# An antibody Fv against an ester cyclase

The surface this antibody covers on its target, an ester cyclase, consists mostly of loops rich in proline and glycine, bordered by helices.

Target sequence: MQTEQNKALYRQFVEEVFNRGNTSAIDELVAPDFVEHEELPPGVPSGREGVKQLSIMLRSAFPDLKATIDDILAEGDKVAARMTWRGTHKGEFMGIPPTGKSVSVGVIDVVRFAGDKFVEHWGLMDNASMMQQLGAVPAPGMVEA

Starting Fv: VH: DVQLQESGPGLVKPSQSLSLTCTVTGYSITSGIAWNWIRQFPGNKLEWMGYILSNGGTNYNPSLKSRISITRDTSKNQFFLQLNSVTTEDTATYYCAILFFAYQYWGQGTLVTVSA VL: DIVLTQSPTIMSVSPGEKVTLTCSASSSIERGLLYWYQQKPGSSPKVWIYSASKLASGVPARFSGSGSGTSYSLTISSMEAEDAASYFCLQKLQLPLTFGGGTKLELK

Predicted structure:
Amino acid sequence: MQTEQNKALYRQFVEEVFNRGNTSAIDELVAPDFVEHEELPPGVPSGREGVKQLSIMLRSAFPDLKATIDDILAEGDKVAARMTWRGTHKGEFMGIPPTGKSVSVGVIDVVRFAGDKFVEHWGLMDNASMMQQLGAVPAPGMVEA
Amino acid sequence: DVQLQESGPGLVKPSQSLSLTCTVTGYSITSGIAWNWIRQFPGNKLEWMGYILSNGGTNYNPSLKSRISITRDTSKNQFFLQLNSVTTEDTATYYCAILFFAYQYWGQGTLVTVSA
Amino acid sequence: DIVLTQSPTIMSVSPGEKVTLTCSASSSIERGLLYWYQQKPGSSPKVWIYSASKLASGVPARFSGSGSGTSYSLTISSMEAEDAASYFCLQKLQLPLTFGGGTKLELK
């Protein structure tokens, strides 16, 4: 029951925040003392405010962002999700101006819950594939003419 | 405490190459974002020259594409500018920078004079 | 290339006056992709306004940014001596990134 509730909360976060751009849902779903374990861009604050700023930046970069949960697992107080993020690069992303290119990248998140709130996050995005699709690095094994 | 600092020769002869180093402290050049070179000419005009991404990919201003190379040494947390075949029109203050929304970090700049 | 035009090149303003600096683009810039920088002599540029209208940290509330499409403005509601500097716009819609030519704002 708790694991199913945690999965439902995670699905709600993905839909409201990533897919709909509803940043007010972050105040409802993320604890004020939330801990991010992934390295943030320089100057971005930690905690819940950082989650808001990163989600705004991501939606600005990819206004049509669609995160699809491909697998979701829960055990104890944690949820792990394997996702595919798709979007069209129409705004600044990590200091890269819009390229107009469409991207499809894999993401793995692990989130810890306390009660009905997100309290910790670990994540990995396939950054090499992202950069390749944005035209910044040639595909592995590709020879340029 | 992210800091960027440019270094290199302040005087370069025409037709030679300009080479500069940006030394980064307080943040890894392999983490996150685009690392830029920008120059400012006498008279204050600014020109974006190009960037290198955290994974080594590059993009250059087309006006410089045949002359510019941006590279890095991740073990020293440094990235480099090389500009070939310089003329007196390349005299400028050269900056390395992070240009990320409100979170921007610029080096102090280094003047490079191209003169016989 | 998107060309950004700032005029006049120099503007002299008395303390307490309202200042409006303009940046015109050769083609439409989508919202949120226009930046303003302040630069004082001997220093590197500092981001002042990002995403057309959002103030960078530590920027006084007398500053504001506005505009859309091809026309953008930086406004100072009441000129102060510390606001004397050069101001540049930058577009981040497409590569190459391009700066305006700048406006030097002087205290009269």
């Amino acid at each position: 029951m708790q694991t199913e509730q945690n999965k439902a909360l995670y699905r709600q976060f993905v839909e409201e925040v990533f897919n709909r751009g509803n940043t007010s849902a972050i105040d409802e779903l993320v604890a004020p003392d939330f801990v991010e374990h992934e390295e943030l861009p320089p100057g971005v604050p930690s905690g819940r405010e950082g989650v808001k700023q990163l989600s705004i930046m991501l939606r600005s970069a990819f206004p049509d962002l669609k995160a699809t949960i491909d697998d979701i697992l829960a055990e104890g107080d944690k949820v792990a999700a394997r996702m595919t993020w798709r979007g069209t690069h129409k705004g600044e992303f990590m200091g890269i101006p819009p390229t107009g290119k469409s991207v499809s990248v894999g993401v793995i998140d692990v989130v810890r819950f306390a009660g009905d709130k997100f309290v910790e996050h670990w994540g990995l995005m396939d950054n090499a594939s992202m950069m390749q699709q944005l035209g910044a690095v040639p595909a592995p094994g590709m020879v340029e003419a | 405490d992210v800091q960027l600092q440019e270094s290199g020769p302040g005087l370069v002869k025409p037709s030679q190459s300009l080479s500069l180093t940006c030394t980064v402290t307080g943040y890894s050049i392999t983490s996150g974002i685009a690392w830029n070179w920008i120059r400012q000419f006498p008279g204050n005009k600014l020109e974006w020259m190009g960037y290198i991404l955290s994974n080594g990919g590059t993009n250059y201003n087309p006006s410089l594409k045949s002359r510019i190379s941006i590279t890095r040494d991740t073990s020293k947390n440094q990235f480099f500018l090389q500009l070939n075949s310089v003329t007196t029109e390349d005299t400028a203050t050269y900056y390395c920078a992070i240009l990320f929304f409100a979170y921007q970090y610029w080096g102090q700049g280094t003047l490079v004079t191209v003169s016989a | 290339d998107i060309v950004l035009t700032q005029s006049p090149t120099i503007m002299s303003v008395s303390p307490g006056e309202k200042v409006t600096l303009t940046c015109s683009a050769s083609s439409s810039i989508e919202r949120g992709l226009l930046y303003w920088y302040q630069q004082k002599p001997g220093s590197s540029p500092k981001v002042w306004i990002y995403s057309a209208s959002k103030l960078a940290s530590g920027v006084p509330a007398r500053f504001s940014g506005s505009g859309s499409g091809t026309s953008y403005s930086l406004t100072i509601s009441s000129m102060e001596a510390e606001d004397a500097a050069s101001y540049f716009c930058l577009q981040k819609l497409q590569l190459p990134l391009t700066f305006g030519g700048g406006t030097k704002l002087e205290l009269k």

Binder residues carry HC or LC, for heavy or light chain, and are numbered sequentially along each chain; unprefixed residues belong to the target. The HC loops cover P41, P42, M57 and M94, while the LC meets E92, P97 and P98. All structures and binding outcomes here are computed predictions, not measurements. Each design modifies the best so far, called the template.

## 1. HC Y103F + LC L93Y

True or false: this design and the template bind about equally? False; it is predicted to bind far worse.

HC Y103 lies against P42, G43, V44 and M57 and hydrogen-bonds to Q53, which phenylalanine cannot do. LC L93 only grazes P97 and P98. The design cannot be placed reliably, so the missing hydroxyl is only a suspect.

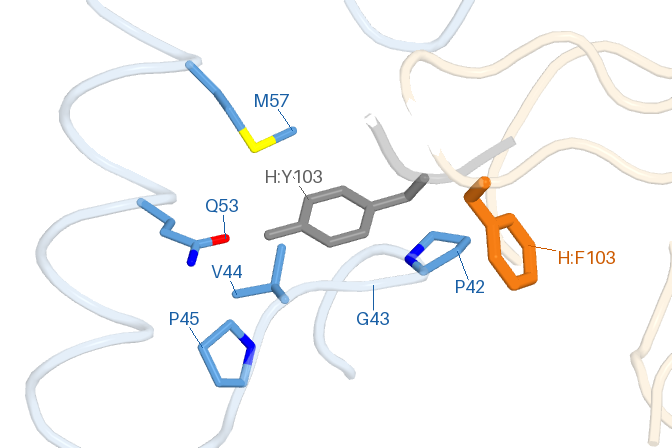
HC Y103F near P42, Q53 and M57, with the old side chain gray, the new one orange and target residues blue. In every panel, a dashed line is a polar contact in that particular model; the text follows the consensus of the predictions, so the two can differ.

## 2. HC Y51W + HC F101S

Does this pair make the binder less sticky? Yes, much less, by prediction.

HC Y51 skims G95, I96 and P97, where tryptophan may be too bulky. Serine removes the HC F101 ring that rests on M57 and E92. No dependable complex emerges to distinguish these explanations.

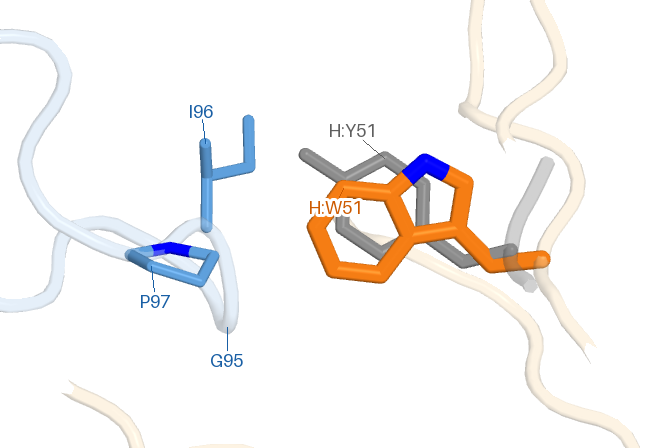
HC Y51W beside G95, I96 and P97.

## 3. HC A34L + HC F100Y

If the template acquires these mutations, which way does binding move? Sharply downward, most likely.

HC A34 sits against G95 and makes a backbone-to-backbone hydrogen bond with M94, an approach that may leave no room for leucine. HC F100 contacts P41, M57 and M94. With the new placement uncertain, either change could be responsible.

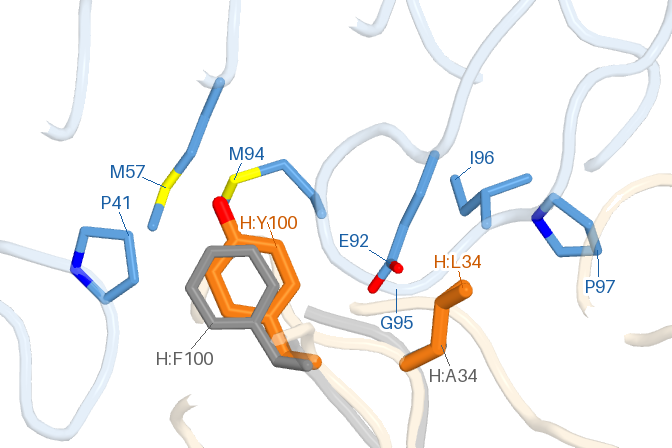
HC A34L + HC F100Y overlaid on the template's pose, near M57, M94 and G95.

## 4. HC A34F + LC K92N

Would this pair hurt binding? Yes, it is predicted to hurt badly.

Phenylalanine puts still more bulk beside G95. LC K92 forms a salt bridge with the target's E92, which neutral asparagine cannot keep. Both are plausible costs, though the model settles on no clear pose.

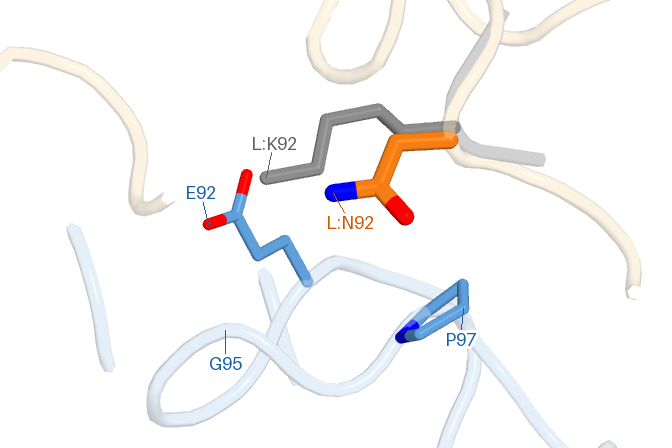
LC K92N overlaid on the template's pose, near E92, G95 and P97.

## 5. HC Y103Q + LC L95M

This design matches the template in binding: true or false? False; its computed binding is far weaker.

Glutamine can hydrogen-bond but lacks the ring HC Y103 spreads over P42 through V44. Methionine replaces the branched LC L95 on P97 with a more flexible chain. Both may loosen the fit, but no trustworthy structure shows it.

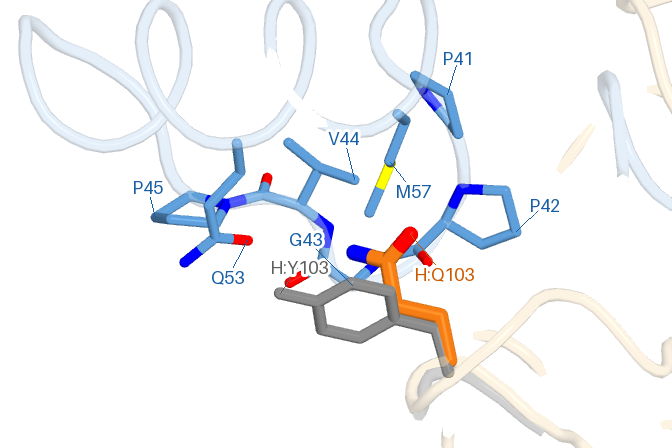
HC Y103Q overlaid on the template's pose, near P42, V44, Q53 and M57.

## 6. HC F100Y + LC L93Y

Can you tell whether the binder loses grip here? It does not; it is predicted to become stickier, and this design becomes the template.

HC Y100 keeps P41, M57 and M94, adds E92 and G95, and hydrogen-bonds to the M94 backbone. LC Y93 settles against P98, as aromatic rings often do on proline. Elsewhere, HC V2 gains P42 and HC N55 loses M131.

Neither tyrosine earns sole credit. Both appeared in earlier setbacks, which casts suspicion on their partners there, HC A34L and HC Y103F.

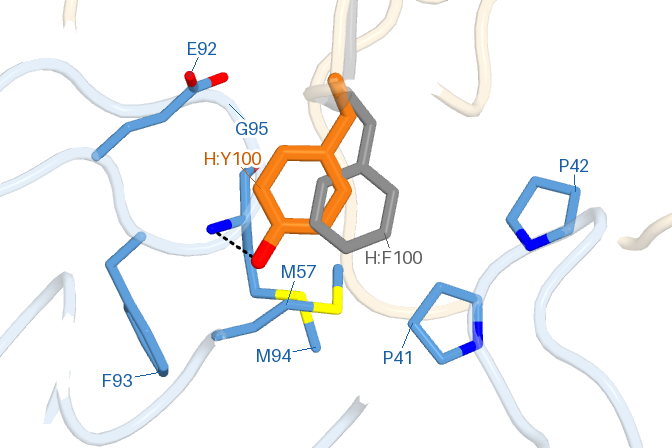
HC F100Y among P41, M57, E92, M94 and G95.

## 7. HC L53F + HC Y100F

Suppose the new template takes these changes: where does binding go? Steeply down, the prediction says.

The reversion removes the hydroxyl available to the M94 backbone, while a rigid ring replaces HC L53 against I96. The pose becomes uncertain. Since the starting design docks with HC F100, hydroxyl loss is probably not the whole story.

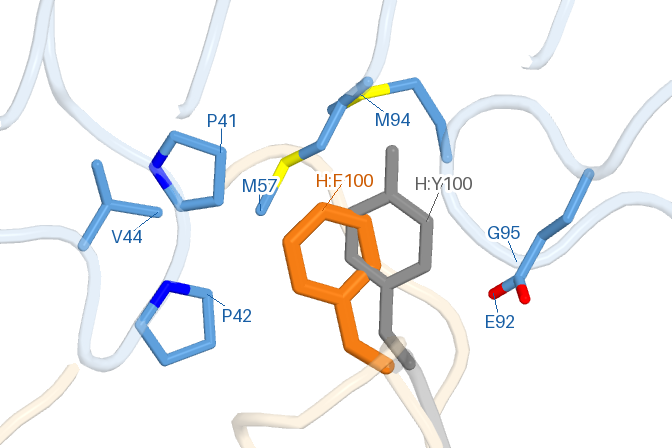
HC Y100F near P41, M57 and M94.

## 8. HC Y100W + HC F101H

Would swapping these rings do harm? Yes, considerable harm to predicted binding.

HC W100 touches the same residues as tyrosine but loses the M94 hydrogen bond. HC H101 keeps M57 and gives up E92, and LC Y93 leaves P98. HC S54 gains a hydrogen bond to N127 and HC N55 regains M131, apparently without compensating. Aromatic character alone seems insufficient.

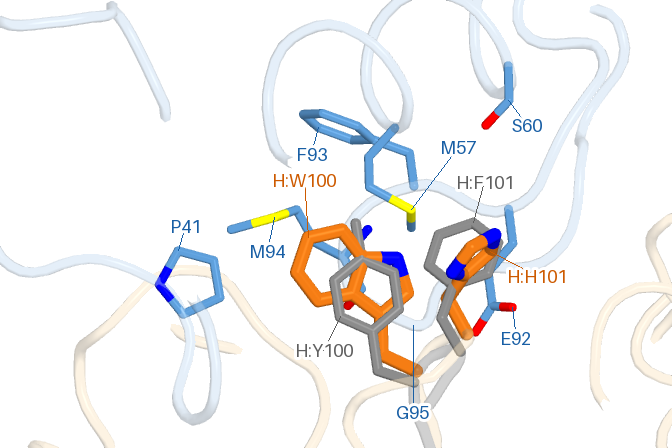
HC Y100W + HC F101H near P41, M57, E92 and M94.

## 9. HC S31D + HC F101L

Is it true that this design binds about as well as the template? No, it is modelled to bind far worse.

HC S31 hydrogen-bonds to E39, which aspartate would probably repel. Leucine stays hydrophobic but lacks the flat face HC F101 offers M57 and E92. Without a credible complex, both readings remain inferences.

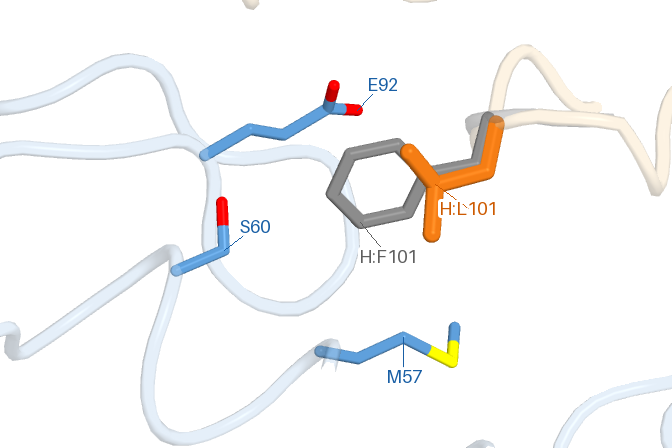
HC F101L overlaid on the template's pose, near M57, S60 and E92.

## 10. HC G32E + HC L53A

Does the binder become less sticky with these mutations? Yes, its expected grip weakens greatly.

HC G32 only brushes M94, whereas glutamate reaches both M94 and N127. Alanine, however, loses the hold of HC L53 on I96. HC N55 regains M131 while LC Y93 loses P98. The added contacts seem a poor trade for the lost hydrophobic packing.

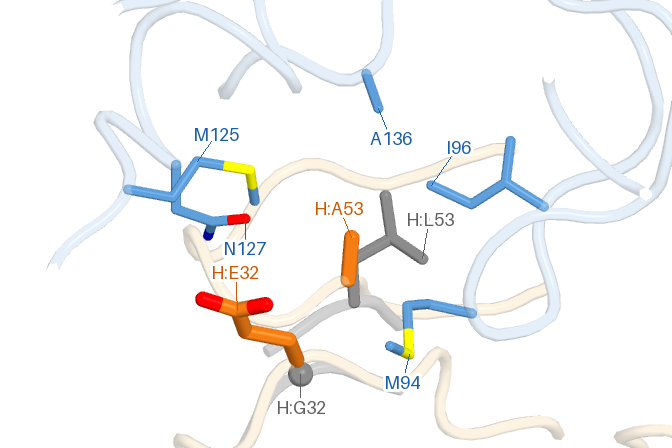
HC G32E + HC L53A near M94, I96 and N127.

## 11. HC N59E + LC R31G

Imagine the template with this pair: which direction does binding take? Upward, most likely, and this design becomes the template.

Neither position touches the target steadily, before or after, so direct contacts do not explain the gain. Both mutations make the binder more negative, and glycine may free the first LC binding loop, but these mechanisms are speculative.

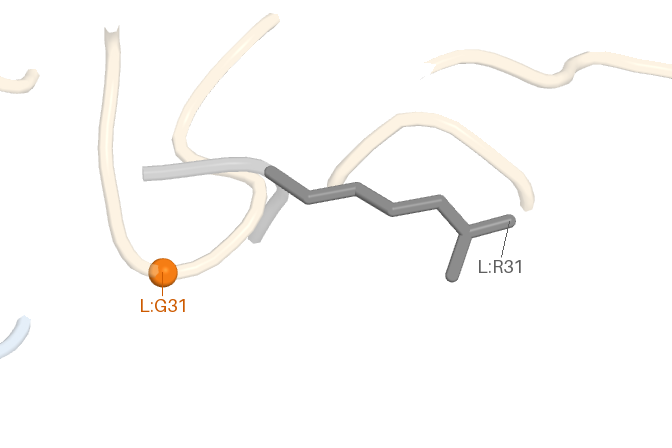
LC R31G, with the old binder overlaid on the new pose and no target residue close enough to draw.

## 12. HC Y27H + HC G56L

Would these mutations weaken attachment? Yes, a large loss is predicted.

HC Y27 rests on E39, P41 and P42 and hydrogen-bonds to the L40 backbone, which the shorter histidine may not reach. HC G56 lightly touches P138 and E144, where leucine could crowd or strain the loop. The resulting placement is too doubtful to decide.

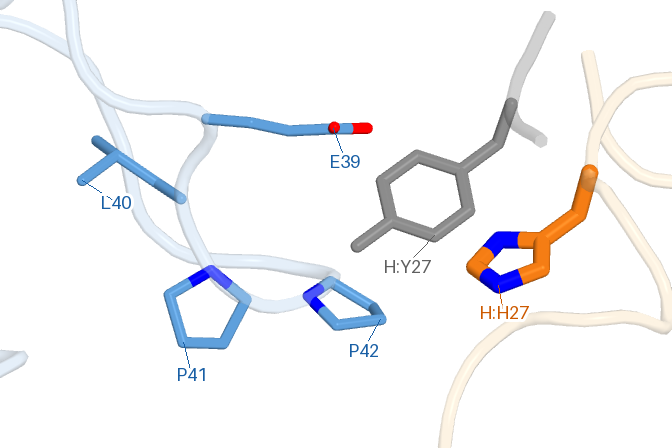
HC Y27H beside E39, L40, P41 and P42.

## 13. HC L53F + LC Y93M

True or false: binding stays about level? False; it is computed to fall a long way.

In this template HC L53 contacts I96 and A136, but phenylalanine keeps only I96. LC M93 merely grazes P97 and P98, where tyrosine lay against P98. Side-chain shape appears to matter, though the costs cannot be separated.

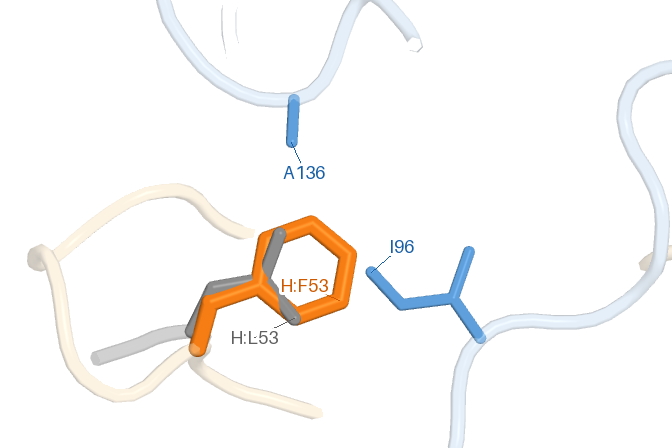
HC L53F near I96 and A136.

## 14. HC S31G + HC A34P

Do you expect a less sticky binder? The prediction does, by a wide margin.

Glycine loses the HC S31 hydrogen bond to E39. HC P34 still touches G95, but proline has no backbone NH, and the bond with M94 disappears. The binder shifts, and HC Y100 loses E92. These hydrogen bonds may help hold the loops in register.

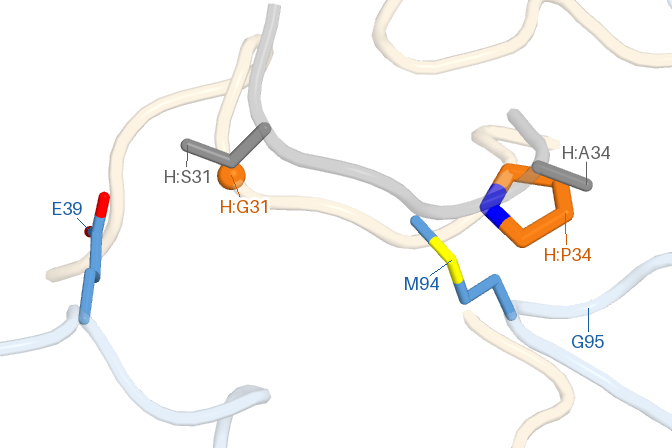
HC S31G + HC A34P near E39, M94 and G95.

## What this target wants

Design 11 is the best overall, carrying HC N59E + HC F100Y + LC R31G + LC L93Y. It is predicted to bind far better than the start, with a confidently modelled interface.

Final sequences: VH: DVQLQESGPGLVKPSQSLSLTCTVTGYSITSGIAWNWIRQFPGNKLEWMGYILSNGGTEYNPSLKSRISITRDTSKNQFFLQLNSVTTEDTATYYCAILYFAYQYWGQGTLVTVSA VL: DIVLTQSPTIMSVSPGEKVTLTCSASSSIEGGLLYWYQQKPGSSPKVWIYSASKLASGVPARFSGSGSGTSYSLTISSMEAEDAASYFCLQKYQLPLTFGGGTKLELK

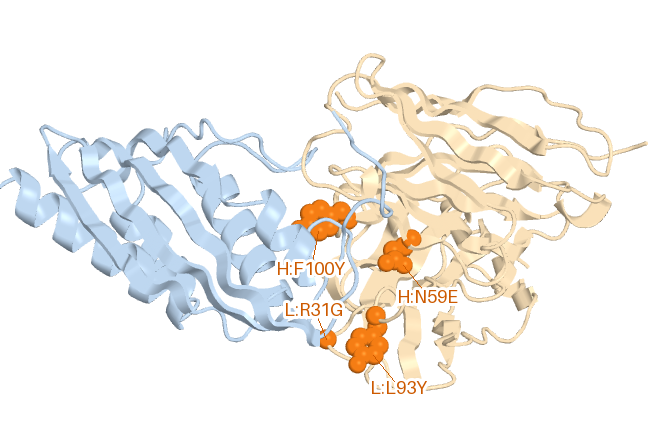
The final complex, with the target pale blue, the binder pale orange and the changed side chains as orange spheres.

Because mutations come in pairs, individual preferences are inferences. The predictions favor aromatic rings over the target's prolines and methionines: HC Y27 on P41 and P42, HC Y100 on M57 and M94, HC F101 and HC Y103 on M57, and LC Y93 on P98. Leucines suit HC 53, against I96 and A136, and LC 95, against P97.

They also favor precisely placed polar partners: HC S31 for E39, HC Y100 and a small HC A34 for the M94 backbone, and LC Y35 and LC K92 for E92. The final model includes a salt bridge from HC R72 to E144 as well. HC E59 and LC G31 are worth keeping together, although their predicted benefit is unexplained.

The changes to avoid, on these predictions, are bulk or proline at HC 34, negative charge facing E39, loss of the positive charge facing E92, and replacement of well-fitted rings or leucines, even by close chemical relatives.